Side-chain swaps in a minibinder for YwzG

The target is YwzG, a putative DNA-binding protein from Bacillota: MSDPASQLKKGVLEILVLHLLGRRNLYGYQLISELDERSDGYFKLKEGTLYPVLYRLEDSGLVESYWEQDTGKRGVRRKYYRITAEGKAWLREMTGELALFYHSIYKIMGDESL

The starting binder has 78 residues: ESLYLELMELLLTFIDRYLRKYGKEASKLADEVRENEDDEAKLRKVARKFKAMMEKAAKDDPDIDVEDLIKAVEELLA

The site on the target includes helical residues (Tyr29, Ile32, Glu47, Tyr51, Tyr55), strand residues (Trp67, Lys79, Tyr81) and loop residues (Tyr27, Lys46 and a basic stretch from Lys73 to Arg78). All structures and binding effects here are predicted, not measured, and may be mistaken. Each design makes its swaps in the incumbent, the best binder so far, and is compared with it.

1. Q: The starting binder has no reliable pose, so its Leu69, in helix 3, has no assignable contacts. What does L69Y do? A: Predicted affinity falls. The pose remains uncertain, leaving no contacts to explain the result, and the start stays the incumbent.

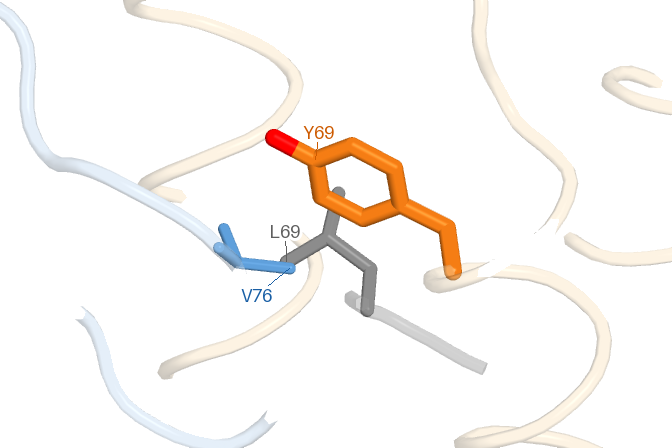
L69Y near target Val76, with the old side chain gray, the new one orange and the target's residues blue. Each close-up shows one of several predicted models, with close polar atoms joined by dashes; the text counts only contacts that most of the models share.

2. Q: Binder Ile15, in helix 1, likewise has no assignable partners. What follows from I15Y? A: The modelled interface improves greatly. The binder now adopts a definite pose, with Tyr15 against target Glu47 and Tyr51. A broad aromatic ring probably provides an anchor that the shorter, branched isoleucine cannot. I15Y is carried forward.

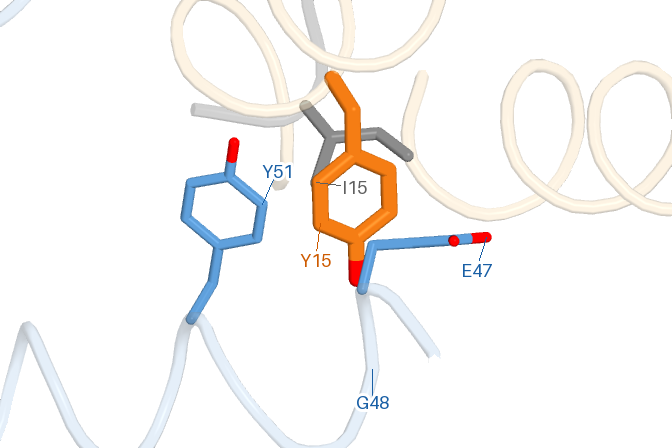
I15Y with target Glu47, Gly48 and Tyr51.

3. Q: Binder Arg17, in helix 1, rests against target Trp67 and hydrogen-bonds to the backbone of target Arg77. How does R17Y fare? A: It is predicted to impair binding and is dropped. Tyrosine keeps both interactions, but binder Asp68 loses target Val76 and Arg77, and binder Leu76 loses target Arg74. The cost may therefore lie in a loosened helix 3.

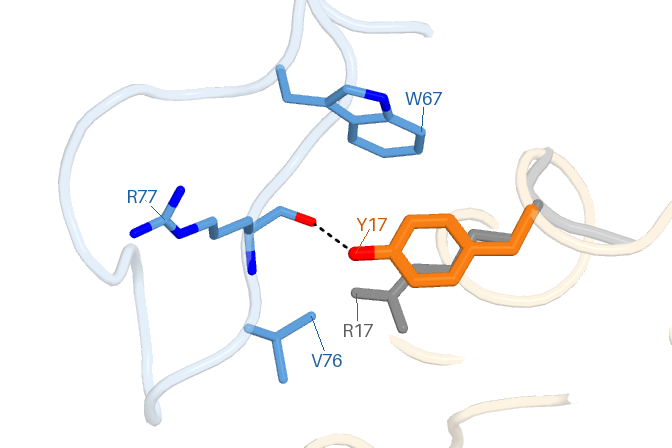
R17Y with target Trp67, Val76 and Arg77.

4. Q: In helix 1, binder Leu5 grazes target Tyr29, while binder Leu12 contacts target Tyr29 and Glu47 and makes a backbone hydrogen bond to target Tyr51. What does L5E/L12V do? A: Predicted affinity rises, and both swaps are kept. Glu5 still only grazes Tyr29, while Val12 sits against target Tyr29, Ile32 and Tyr51. Valine may fit this hydrophobic patch well, or glutamate may suit a peripheral position, but this design cannot separate the two.

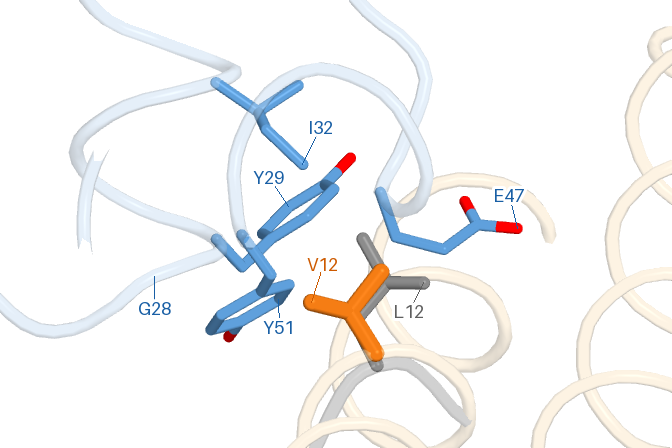
L12V with target Tyr29, Ile32, Glu47 and Tyr51.

5. Q: In helix 1, binder Asp16 touches target Tyr51 and forms a salt bridge with target Lys79, and binder Asp31 pairs with target Lys46. What comes of D16I/D31A? A: It is predicted to destabilize the complex severely and is discarded. No dependable pose remains. Removing two charge pairs is the likely cause, though the share of each is unknown.

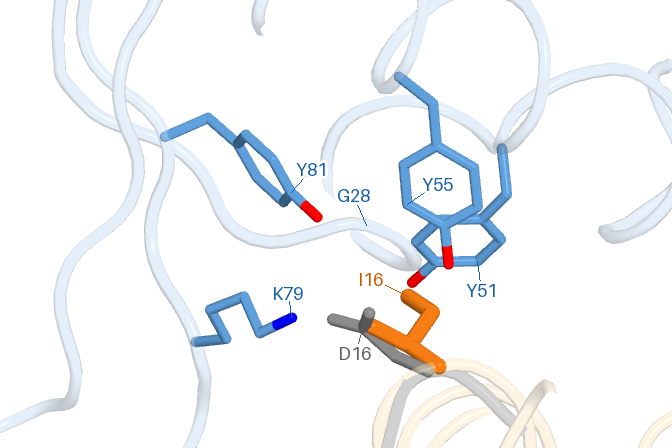
D16I, overlaid on the earlier design's pose, with target Tyr51, Tyr55, Lys79 and Tyr81.

6. Q: Binder Tyr15 lies against target Glu47 and Tyr51. What is the effect of Y15K? A: Predicted affinity falls sharply, so tyrosine stays. Lysine reaches the same two residues, but binder Ser27 loses its hydrogen bond to Glu47. A slender, flexible chain seems a poor substitute for the ring, even with a positive charge beside a glutamate.

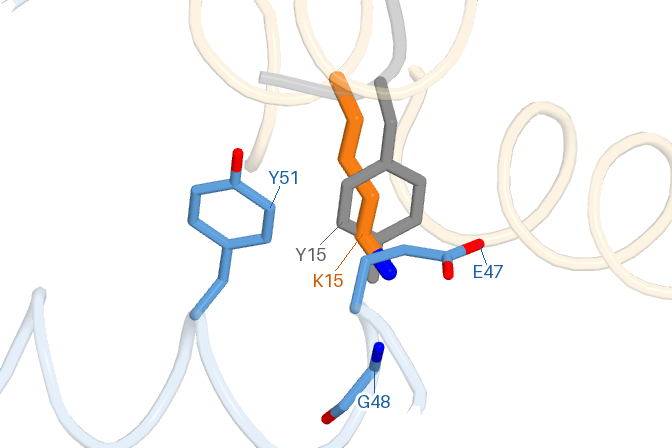
Y15K with target Glu47, Gly48 and Tyr51.

7. Q: Binder Glu9, in helix 1, touches target Tyr27 and Tyr29, hydrogen-bonds to the former and pairs with target Arg78. Binder Asp68, in helix 3, touches target Val76 and bonds to the backbone of target Arg77. How does E9I/D68F fare? A: The modelled interface deteriorates badly, and the incumbent stands. The binder can no longer be placed reliably. Neither hydrophobic side chain can supply the former polar bonds, so either swap could be responsible.

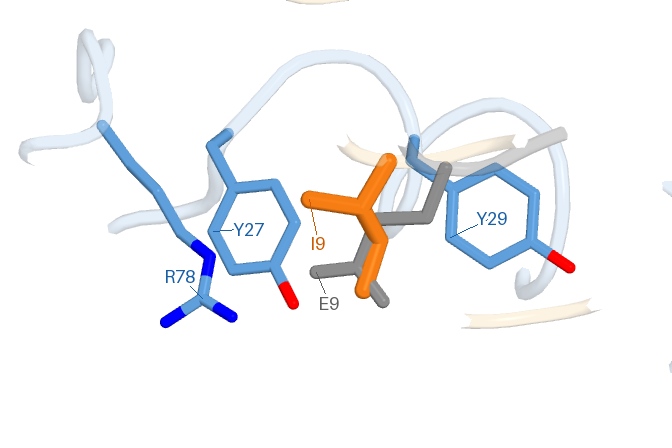
E9I with target Tyr27, Tyr29 and Arg78.

8. Q: Binder Glu9 still engages target Tyr27, Tyr29 and Arg78. What does E9D do? A: It is predicted to stabilize the complex and joins the incumbent. Aspartate keeps those interactions and adds a salt bridge to target Lys73, while binder Glu6 gains contact with target Arg74. The shorter acid plausibly lets the basic loop settle closer to helix 1.

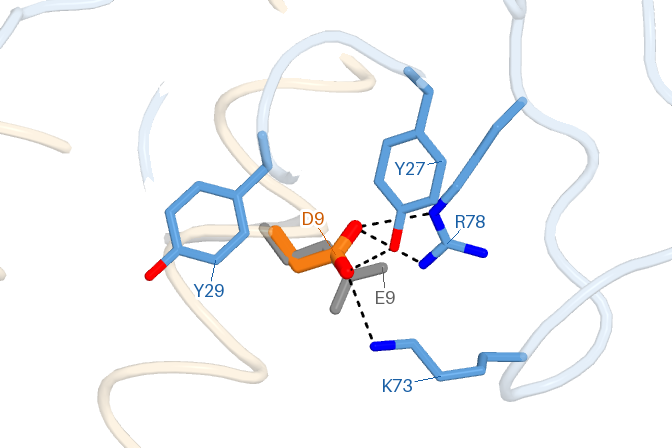
E9D with target Tyr27, Tyr29, Lys73 and Arg78.

9. Q: Binder Leu10, in helix 1, only brushes target Val76 and Arg78. What follows from L10V? A: Predicted affinity falls steeply, and leucine is retained. The design has no clear pose, which such light contacts do not explain. Leucine may support the binder's own fold, and valine is less favorable in helices.

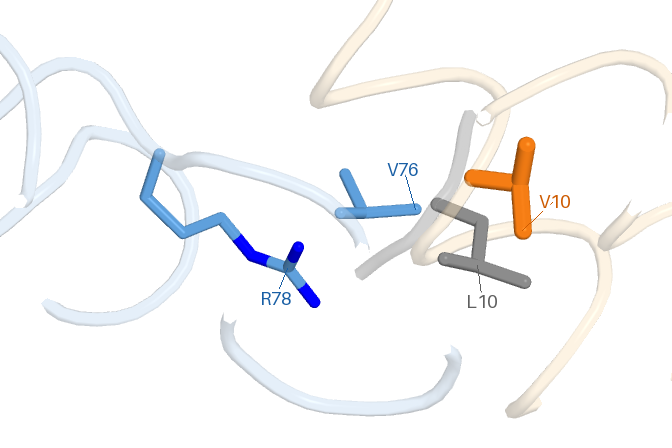
L10V with target Val76 and Arg78.

10. Q: The ring of binder Tyr15 meets target Glu47 and Tyr51. What happens with Y15M? A: The swap is predicted to impair binding greatly and is not kept. The pose becomes uncertain. With isoleucine and lysine also faring poorly, the position appears to need tyrosine's shape or hydroxyl, beyond mere length or hydrophobicity.

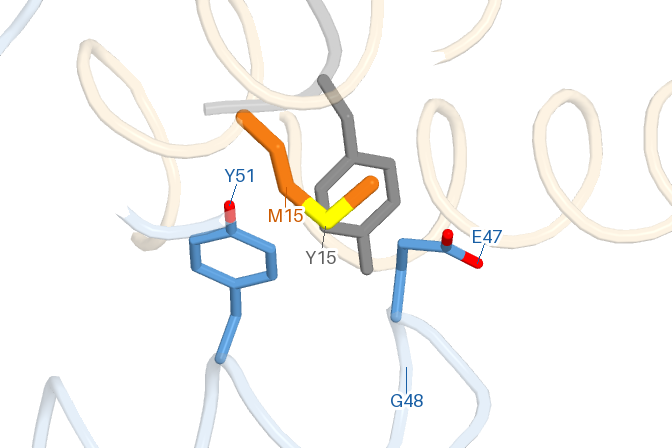
Y15M with target Glu47, Gly48 and Tyr51.

11. Q: Binder Leu76, in helix 3, leans on target Arg74. How does L76H fare? A: The modelled interface deteriorates, so leucine stays. Histidine finds no lasting partner, and binder Ala72 and Glu75 also let go of Arg74. A new hydrogen bond from binder Glu5 to target Tyr29 apparently cannot compensate. Leucine probably helps hold the arginine against helix 3.

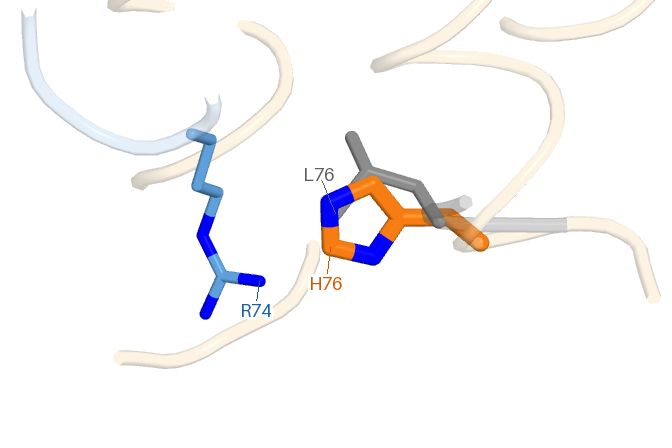
L76H with target Arg74.

12. Q: Binder Asp9 engages target Tyr27, Tyr29, Lys73 and Arg78, and binder Val12 now contacts target Tyr29, Ile32, Glu47 and Tyr51. What does D9L/V12E do? A: It is predicted to destabilize the complex strongly and is set aside. No trustworthy pose emerges. One swap removes an acid from basic partners and the other puts an acid in a largely hydrophobic patch beside Glu47, so both may contribute.

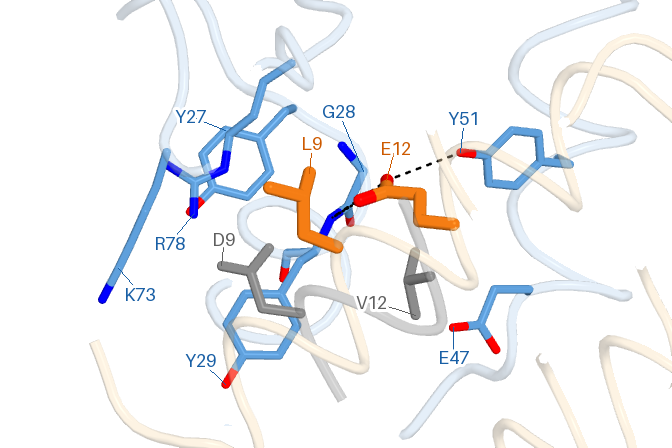
D9L/V12E with target Tyr27, Tyr29, Glu47, Tyr51, Lys73 and Arg78.

13. Q: Binder Val12 sits among target Tyr29, Ile32, Glu47 and Tyr51. What comes of V12M? A: Predicted affinity is essentially unchanged, and valine stays. Methionine touches the first three and makes a backbone hydrogen bond to Tyr51. Binder Glu5 gains a hydrogen bond to target Tyr29, and binder Asp16 to target Tyr55 and Tyr81, without net benefit. The patch seems to tolerate nonpolar side chains of different sizes.

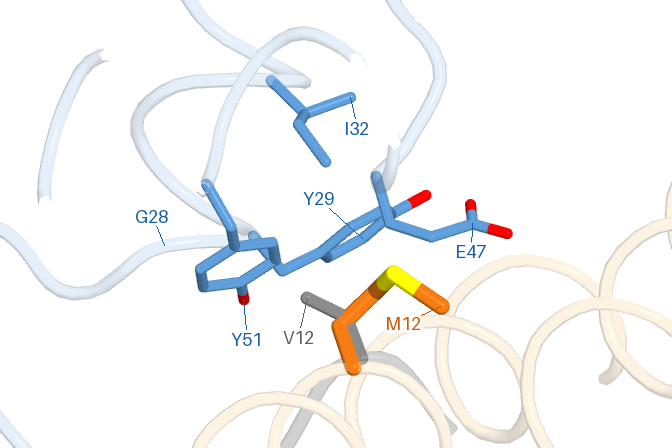
V12M with target Tyr29, Ile32, Glu47 and Tyr51.

14. Q: Binder Glu1, in the N-terminal loop, forms a salt bridge with target Lys73. What is the effect of E1W? A: It is predicted to impair binding and is dropped. Tryptophan lies against target Tyr29 and Lys73, but this packing is probably worth less than the charge pair it replaces.

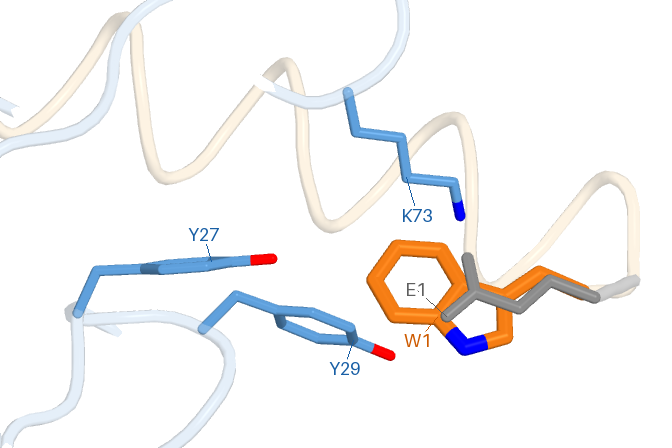
E1W with target Tyr27, Tyr29 and Lys73.

15. Q: Binder Asp9 bonds to target Tyr27, touches target Tyr29 and pairs with target Lys73 and Arg78, while binder Arg17 bonds to the backbone of target Arg77. How does D9P/R17Q fare? A: The modelled interface deteriorates greatly, and neither swap is kept. Pro9 touches only Tyr29, and Gln17 only target Trp67. Binder Glu6 also loses target Arg74, and binder Asp68 loses target Val76. Lost polar bonds and a helix strained by proline are plausible causes, though neither swap is tested alone.

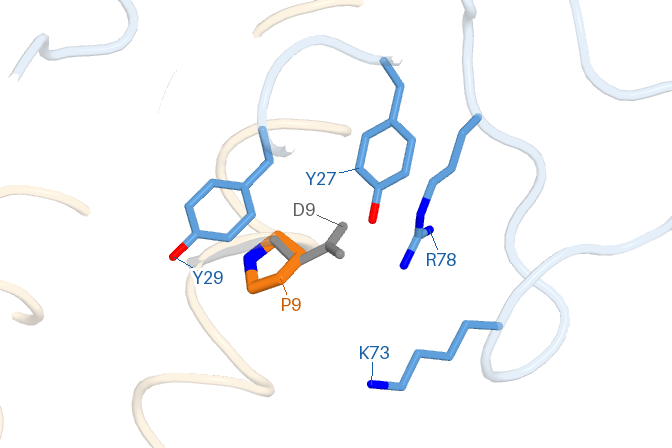
D9P with target Tyr27, Tyr29, Lys73 and Arg78.

16. Q: In the present incumbent, binder Arg17 contacts only the backbone of target Arg77. What does R17Y do here? A: Predicted affinity holds about level, and arginine stays. Tyrosine keeps the hydrogen bond and adds contact with target Trp67. Binder Glu5 gains a bond to target Tyr29, while binder Asp68 loses target Val76. Helix 3 gives up less than in design 3, which may explain the milder outcome.

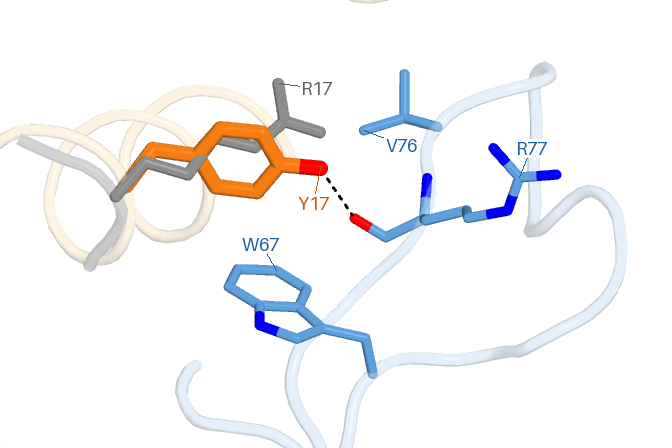
R17Y with target Trp67, Val76 and Arg77.

17. Q: In helix 3, binder Leu69 rests on target Val76, and binder Ala72 on target Arg74. What follows from L69S/A72T? A: Predicted affinity falls a long way, leaving the incumbent in place. Both new residues merely skim Val76. Binder Glu6 loses target Arg74, and binder Asp9 and Arg17 lose their hydrogen bonds, although binder Val12 and Asp16 gain target Gly28 and Tyr55, respectively. Together, the polar swaps seem to unseat the basic loop.

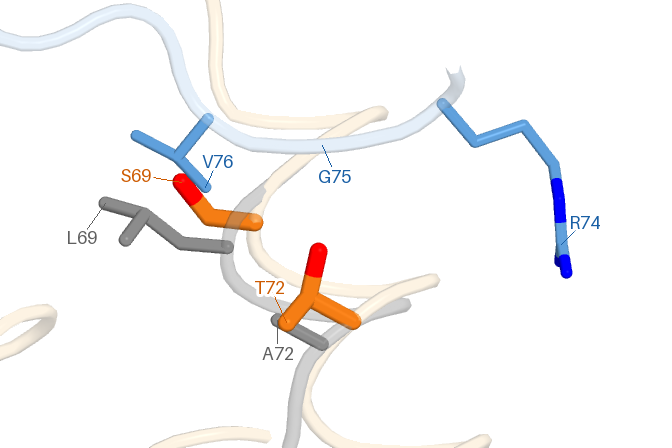
L69S/A72T with target Arg74, Gly75 and Val76.

18. Q: Binder Ala72 lies against target Arg74. What happens with A72K? A: The swap is predicted to destabilize the complex and is discarded. Lysine contacts target Val76 instead. Binder Glu1 and Glu6 lose their salt bridges to target Lys73 and Arg74, although binder Glu5 gains a bond to target Tyr29. A long, positive side chain probably pushes the basic loop away.

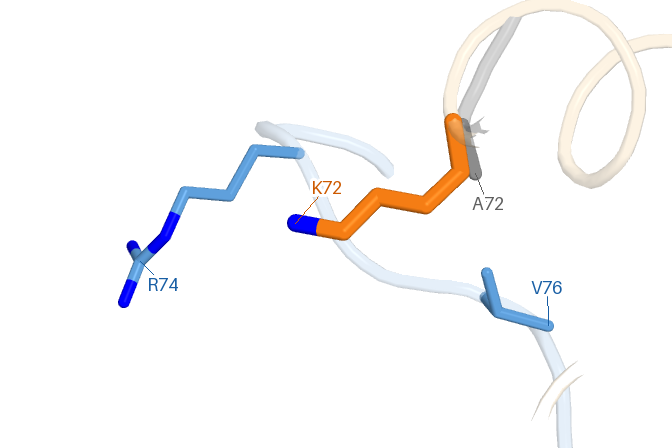
A72K with target Arg74 and Val76.

19. Q: Binder Met8, in helix 1, touches target Tyr29. What does M8V do? A: The modelled interface deteriorates severely, so methionine stays. Valine still touches Tyr29, and the contacts alone do not explain the loss. It may cover less of the ring or weaken the helix.

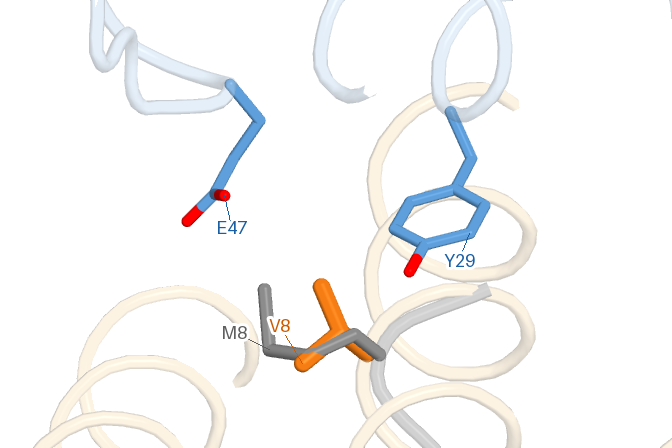
M8V with target Tyr29 and Glu47.

The best design overall carries L5E/E9D/L12V/I15Y, has a confidently modelled interface and is predicted to bind far better than the start: ESLYEELMDLLVTFYDRYLRKYGKEASKLADEVRENEDDEAKLRKVARKFKAMMEKAAKDDPDIDVEDLIKAVEELLA

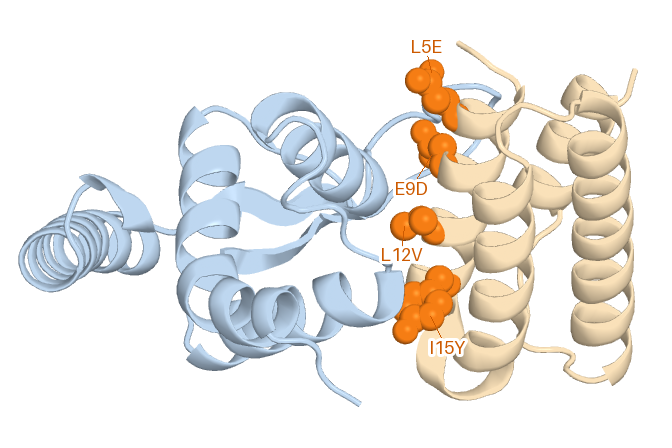
The final complex, with the target pale blue, the binder pale orange and the side chains that differ from the start as orange spheres.

The predictions favor a binder whose helix 1 lays nonpolar and aromatic side chains over target Tyr29, Ile32 and Tyr51: tyrosine at position 15, methionine at 8, and valine or methionine at 12. Around them they favor acids facing the target's positive charges. Aspartate is preferred to glutamate at binder position 9, where it pairs with target Lys73 and Arg78. Binder Glu1, Asp16 and Asp31 meet target Lys73, Lys79 and Lys46, respectively, though the last two acids are only tested together.

On helix 3, the predictions favor keeping binder Leu69, Ala72 and Leu76 as a nonpolar surface for target Arg74 and Val76, with binder Asp68 and Glu75 making polar bonds to the same loop. Binder position 17, in helix 1, reaches that loop's backbone with arginine or, in the final background, tyrosine. The changes to avoid in the binder are hydrophobic replacements for the interface acids, loss of the ring at 15, lysine at 72, histidine at 76, and valine at 8 or 10.